Student: A tyrosine on one of the target's helices stands out here, its ring and hydroxyl beside several small alanines. The target is a bacterial SCP2 domain-containing protein, and its partner is an 82-residue minibinder.

Target: MRFSLLLYALYAALRVASKTHKGFRHFIRKARVKILIKTAAGEPARLFIFDQGRISSLPGDHADYDAALVWKDAAAGFSVMTSRKKDAVFNAAARGDLKVLGMSVYAMWFQEAIDQLM

Starting binder: MDKAERVVTQLLDEAIDAETPKEAVASLAKAIVILRKAGNPGFVRIYELGLKAIDPEELERIYEAAAEALEEEDTLEEIFNN

A model of the two together, with the target as the first chain:
Amino acid sequence: MRFSLLLYALYAALRVASKTHKGFRHFIRKARVKILIKTAAGEPARLFIFDQGRISSLPGDHADYDAALVWKDAAAGFSVMTSRKKDAVFNAAARGDLKVLGMSVYAMWFQEAIDQLM
Amino acid sequence: MDKAERVVTQLLDEAIDAETPKEAVASLAKAIVILRKAGNPGFVRIYELGLKAIDPEELERIYEAAAEALEEEDTLEEIFNN
Repeated sequence: MRFSLLLYALYAALRVASKTHKGFRHFIRKARVKILIKTAAGEPARLFIFDQGRISSLPGDHADYDAALVWKDAAAGFSVMTSRKKDAVFNAAARGDLKVLGMSVYAMWFQEAIDQLM
Repeated sequence: MDKAERVVTQLLDEAIDAETPKEAVASLAKAIVILRKAGNPGFVRIYELGLKAIDPEELERIYEAAAEALEEEDTLEEIFNN
């Protein structure tokens, strides 16, 4: 299964949640945050744009992120992002399979936003 | 295979562009049904994030309706028998 489709699926899920989930809507309401998710090779990549309750997204390795989540490769990203284990992301970072670039506070914000939907 | 991916991508496009929350949910649910039948249940976890707000009993009815709609459109036959 392609990692690029997984990233697009995440965008779609966030868009649907922004229309249906009150807690998530409240959490993202005032944020202006850009999160890039990519592999170390630079592809696949997708930018997630949170603009005061509105969510949009662009494919590609955009440099104008606030924080970037950089997976070692697509297999690592796919495995961890689809894992039901709550510590999977943490362990991936500890192993070096995930690196955070930019300002980590925005990556933490993004994780908290996702946590609303778990 | 490639057919399932194309149909799922189209359903994601529809969920993103949907005019109402109900339409968005229906499109996303159809995508989940197709992925479950294609043997990619791990992938489904990401899609389920979009449906977290929905009561589990209602969500099962939504999945049943999605499966019926896909059958009426012959979508599952087109994906898996071609």

Tutor: That is target Tyr8. The structures and effects we discuss are computed, so they are plausible predictions that no measurement has confirmed. Every replacement is in the binder, and each variant is compared with the parent, the best design so far, which changes only when a variant improves on it.

Student: What happens with alanine 24 to leucine? The alanine, in helix 2, rests against target Val16.

Tutor: Predicted affinity falls sharply. No reliable bound arrangement emerges, so crowding by the larger side chain is only a guess.

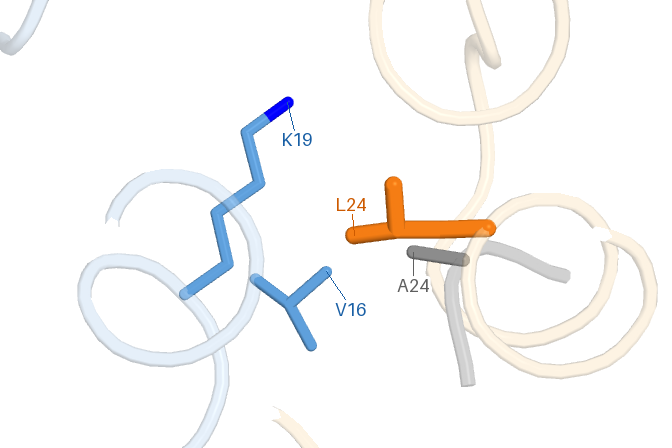
Alanine 24 to leucine near target Val16 and Lys19, with the old side chain gray, the new one orange and target residues blue. Here and below, any dashes link polar atoms that lie close in one sampled model; the discussion ignores those that don't recur across predictions.

Student: And isoleucine 16 to tyrosine, in helix 1? The isoleucine touches target Tyr8, Tyr11, Ala12 and Arg15.

Tutor: This is expected to be a much weaker binder. Its placement is uncertain, but the ring may be too bulky here.

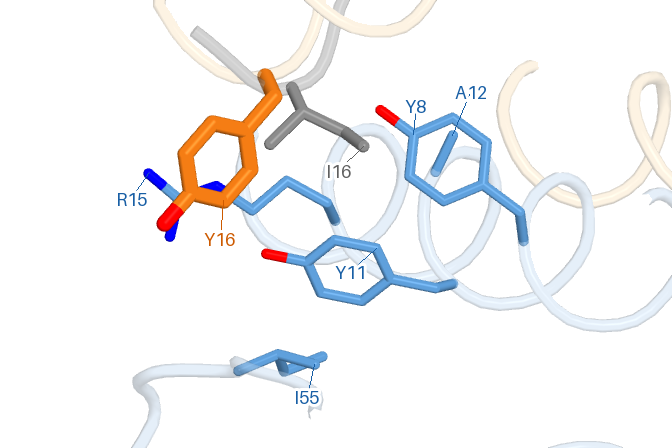
Isoleucine 16 to tyrosine among target Tyr8, Tyr11, Ala12 and Arg15.

Student: What about alanine 53 to leucine? This loop alanine meets target Thr20 and His21.

Tutor: It is computed to be unfavorable. Leucine keeps His21 but loses Thr20, perhaps because it cannot tuck in as closely.

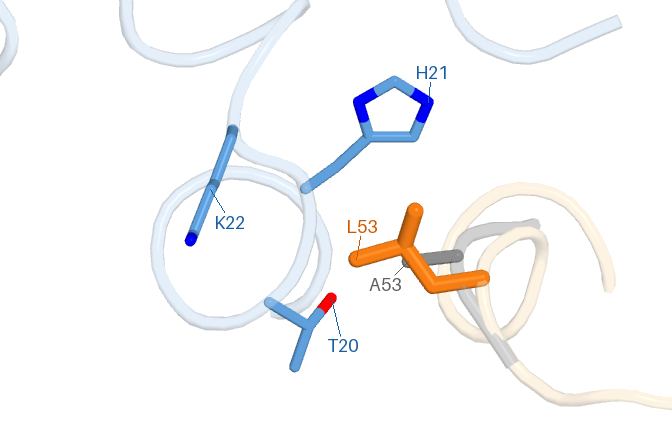
Alanine 53 to leucine beside target Thr20 and His21.

Student: How does valine 25 to methionine fare with asparagine 40 to histidine? The helix 2 valine grazes target Val16 and Thr20, while the loop asparagine has no lasting contact.

Tutor: The pair is predicted to destabilize the complex. Methionine settles against target Thr20 and histidine brushes Met1, which neither explains the loss nor singles out a cause.

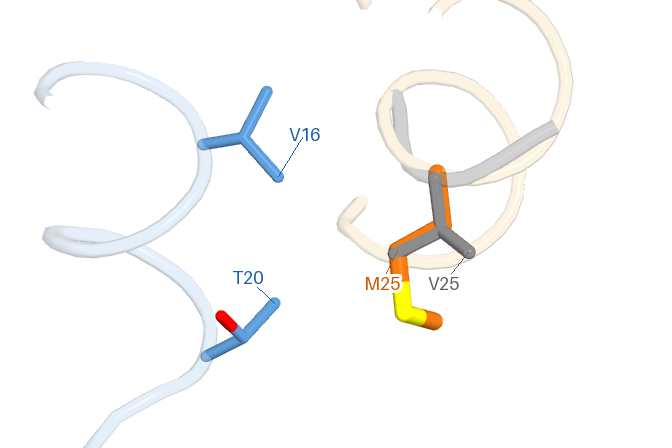
Valine 25 to methionine near target Val16 and Thr20.

Student: And isoleucine 16 to glutamate, where the isoleucine lies against target Tyr8, Tyr11, Ala12 and Arg15?

Tutor: That is predicted to be severely damaging. Glutamate hydrogen-bonds to both tyrosines but keeps close packing only with Tyr11. Those bonds probably cannot repay the lost nonpolar contact and the cost of partly burying a charge.

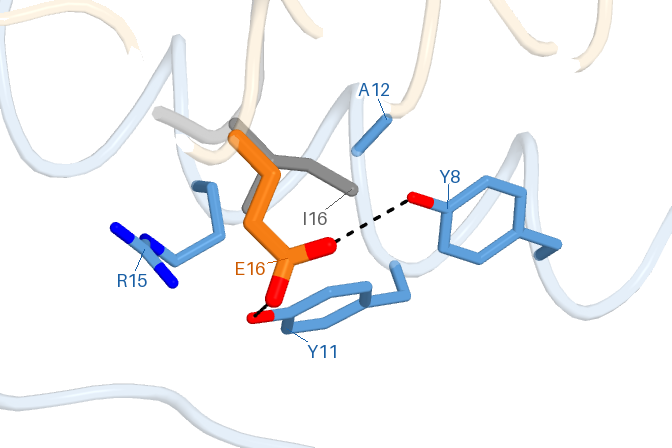
Isoleucine 16 to glutamate beside target Tyr8 and Tyr11.

Student: What of leucine 49 to glutamate with lysine 52 to glutamate? The helix 3 leucine touches target Leu117. The loop lysine lies along target His21, Leu117 and Met118, hydrogen-bonding to the Met118 backbone.

Tutor: Predicted affinity falls. Glu49 still meets Leu117, but Glu52 only skims it and loses the lysine's other contacts. This largely nonpolar patch may suit carboxylates poorly, though neither replacement can be blamed alone.

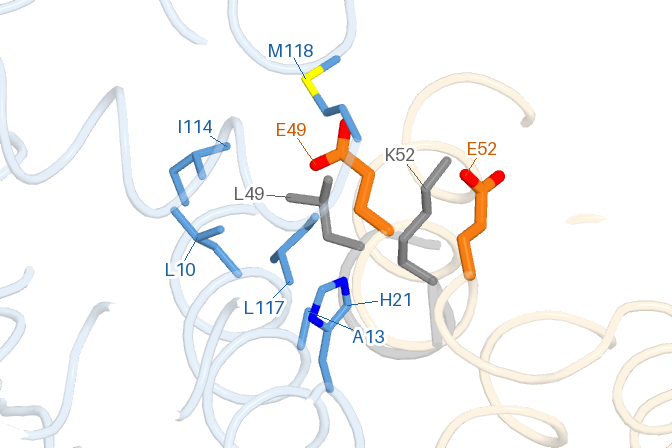
Leucine 49 to glutamate and lysine 52 to glutamate near target His21, Leu117 and Met118.

Student: What about isoleucine 16 to leucine, again beside target Tyr8, Tyr11, Ala12 and Arg15?

Tutor: Predicted affinity rises greatly, and this becomes the parent. Leucine touches the same residues and keeps a backbone hydrogen bond to target Arg15, so contacts alone do not explain it. Leucine branches farther from the backbone, which may suit both the helix and this surface.

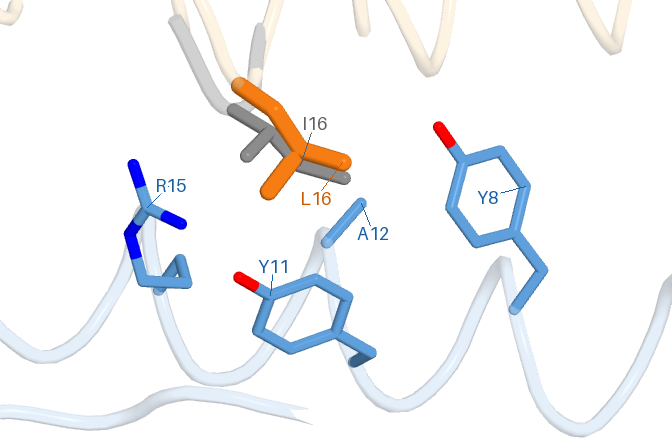
Isoleucine 16 to leucine among target Tyr8, Tyr11, Ala12 and Arg15.

Student: And asparagine 40 to glutamate? In this parent the asparagine just brushes target Met1.

Tutor: It is predicted to stabilize the complex and is carried forward. Glutamate forms a salt bridge with target Arg2, which binder Phe43 now also touches. Pairing opposite charges plausibly helps secure this edge.

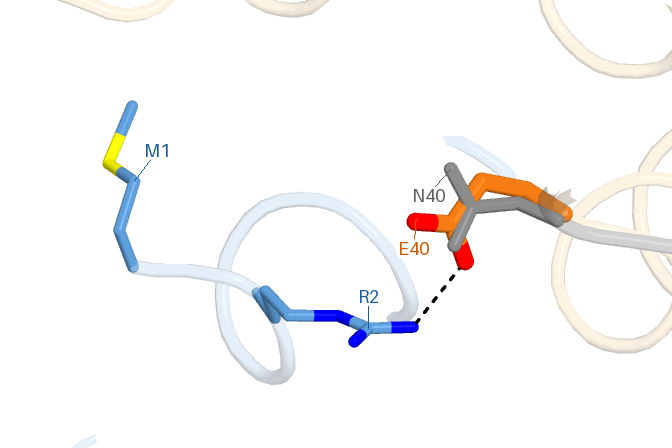
Asparagine 40 to glutamate near target Met1 and Arg2.

Student: How about leucine 12 to glycine? That helix 1 leucine rests on target Tyr8 and Ala9.

Tutor: It is predicted to be tolerated, without gain, so leucine stays. Glycine only grazes target Tyr8 and Ala12. Small adjustments elsewhere, such as binder Ala24 meeting target Val16, may compensate.

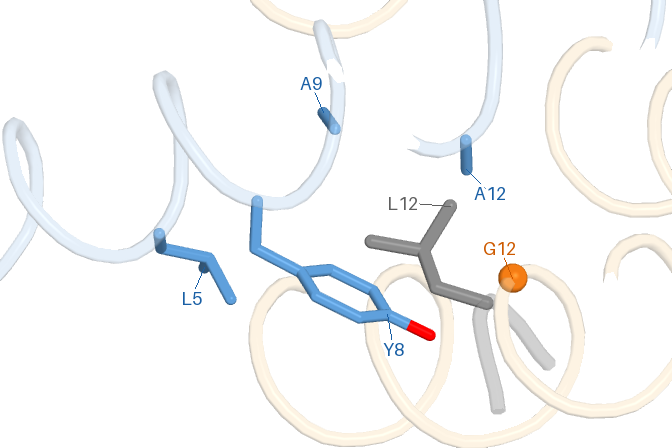
Leucine 12 to glycine near target Tyr8, Ala9 and Ala12.

Student: What does tyrosine 47 to leucine do with aspartate 74 to glycine? The helix 3 tyrosine covers target Ala9, and the loop aspartate makes no consistent contact.

Tutor: This variant is expected to be a stronger binder, and both replacements join the parent. Leucine still covers Ala9, Gly74 stays off the interface, and binder Lys52 gains packing against target Met118. Leucine may fit more neatly, but the two effects cannot be separated.

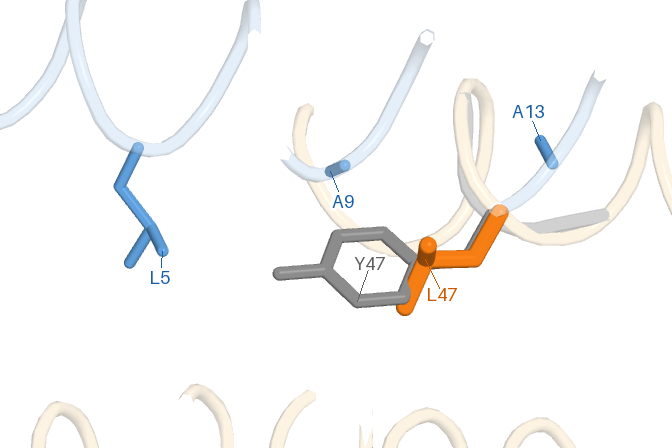
Tyrosine 47 to leucine near target Leu5, Ala9 and Ala13.

Student: And leucine 49 to methionine with leucine 51 to phenylalanine, both in helix 3? The first touches target Leu117, while the second scarcely reaches Val16.

Tutor: Predicted affinity hardly moves, and the parent stands. Methionine meets target Leu10, Ile114 and Leu117, and phenylalanine lies against Val16. The cost of ordering larger side chains may offset the added contact.

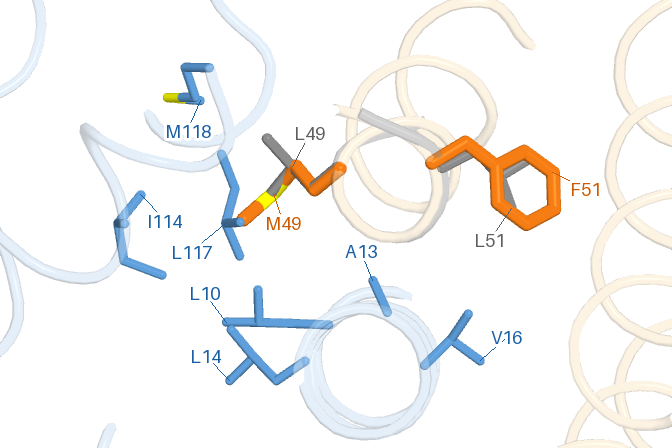
Leucine 49 to methionine and leucine 51 to phenylalanine near target Leu10, Val16, Ile114 and Leu117.

Student: What about glutamate 40 to glutamine? The glutamate pairs with target Arg2.

Tutor: It is computed to be about neutral, so glutamate remains. Glutamine holds no lasting contact, which suggests that the salt bridge is dispensable and may not explain the earlier gain.

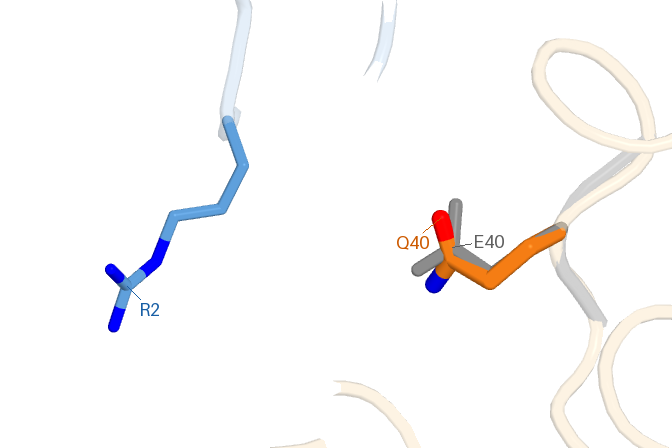
Glutamate 40 to glutamine beside target Arg2.

Student: And glycine 50 to tyrosine? This helix 3 glycine lightly touches target Ala13, Val16, Ala17 and Thr20.

Tutor: That is predicted to destabilize the complex greatly. The ring presses against target Val16 and Ala17, while binder Lys52 loses target His21. Glycine probably allows a close approach of the helices that tyrosine obstructs.

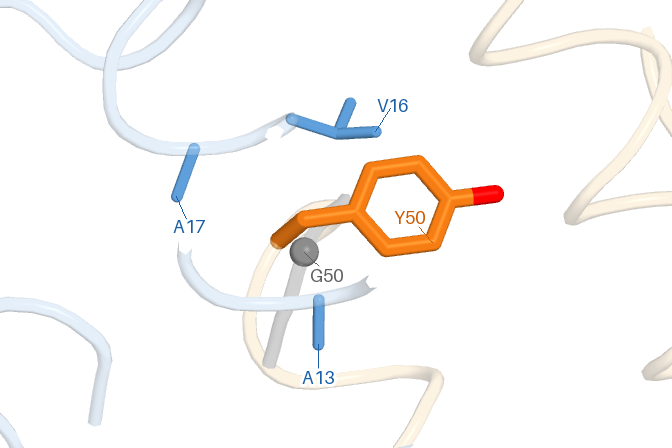
Glycine 50 to tyrosine near target Ala13, Val16 and Ala17.

Student: How does glutamate 5 to arginine fare? The helix 1 glutamate leans on target Leu5.

Tutor: Predicted affinity is essentially unchanged, and the parent is kept. Arginine only skims target Met1 and Leu5, so charge seems to matter little here.

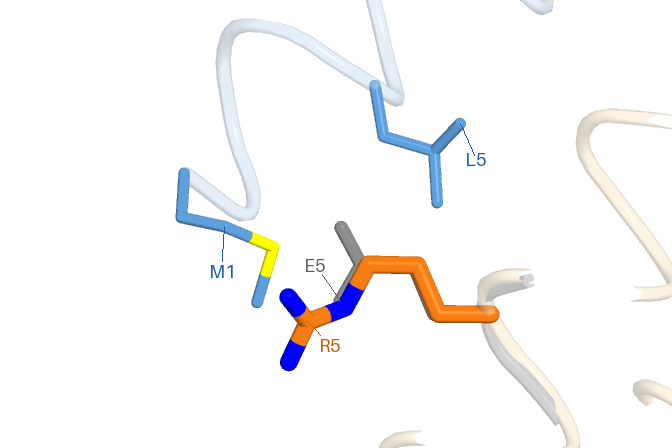
Glutamate 5 to arginine near target Met1 and Leu5.

Student: What of glutamate 40 to tyrosine with phenylalanine 43 to tyrosine? The glutamate bridges to target Arg2, and the helix 3 phenylalanine sits among target Arg2, Leu5, Leu6 and Phe78.

Tutor: They are predicted to be tolerated, with no advantage. Both tyrosines touch target Met1. Tyr43 also keeps Leu5, Leu6 and Phe78 and hydrogen-bonds to the Arg2 backbone, so the nonpolar packing seems preserved.

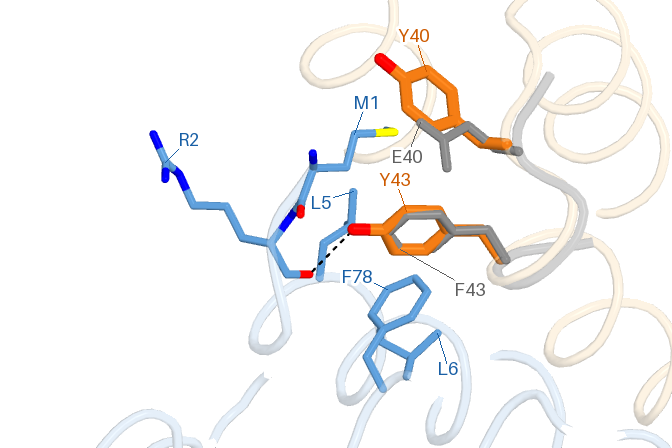
Phenylalanine 43 to tyrosine and glutamate 40 to tyrosine near target Met1, Arg2, Leu5, Leu6 and Phe78.

Student: And leucine 47 to phenylalanine with alanine 53 to glycine? They touch target Ala9 and His21, respectively.

Tutor: Computed affinity stays about level. Phenylalanine keeps Ala9 and glycine brushes target Thr20 and His21. Binder Lys52 loses its His21 contact and its hydrogen bond to target Met118, so neither appears essential.

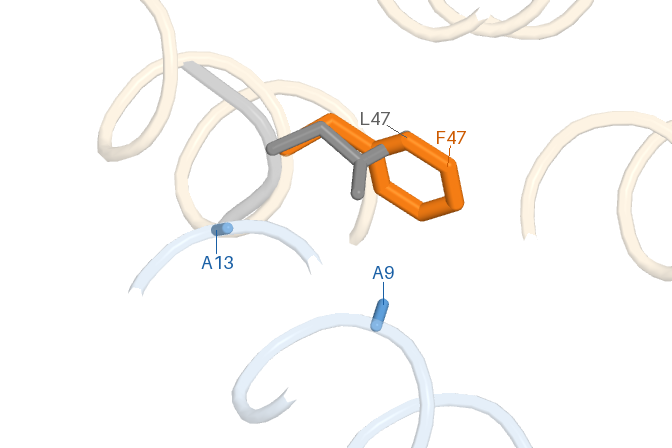
Leucine 47 to phenylalanine near target Ala9 and Ala13.

Student: Which design is best overall?

Tutor: The one combining isoleucine 16 to leucine, asparagine 40 to glutamate, tyrosine 47 to leucine and aspartate 74 to glycine. It is expected to be a much stronger binder than the start, and its interface is confidently modelled.

Final binder: MDKAERVVTQLLDEALDAETPKEAVASLAKAIVILRKAGEPGFVRILELGLKAIDPEELERIYEAAAEALEEEGTLEEIFNN

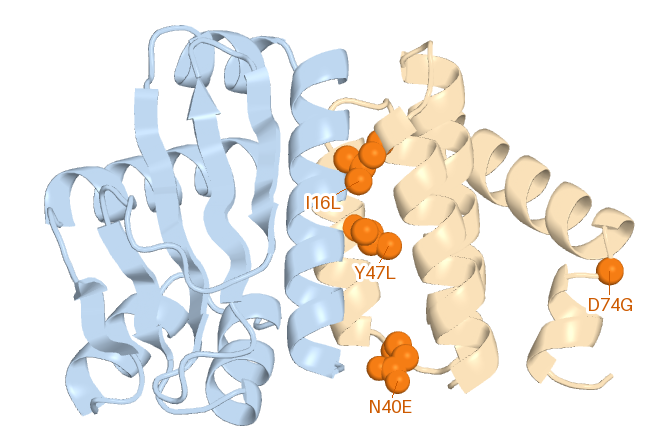
The final complex, with the target pale blue, the binder pale orange and side chains that differ from the start as orange spheres.

Student: So what does this target want from a binder?

Tutor: The predictions favor a closely fitted, mostly nonpolar face. Binder position 16 is especially selective, preferring leucine to isoleucine against target Tyr8 and Tyr11, with tyrosine and glutamate far behind. In helix 3, they favor keeping an aromatic ring at 43 and nonpolar side chains at 47 and 49. Binder Leu28 and Ile46 also pack against the target, though no variant tests them. Glutamate or glutamine serves at 40, and lysine at 52 reaches the target's C-terminus.

They also favor small residues at binder positions 24, 50 and 53, where bulk is computed to be costly, and argue against glutamates at 49 and 52 together. Positions 5 and 12 look more forgiving, and extra contacts alone need not raise predicted affinity.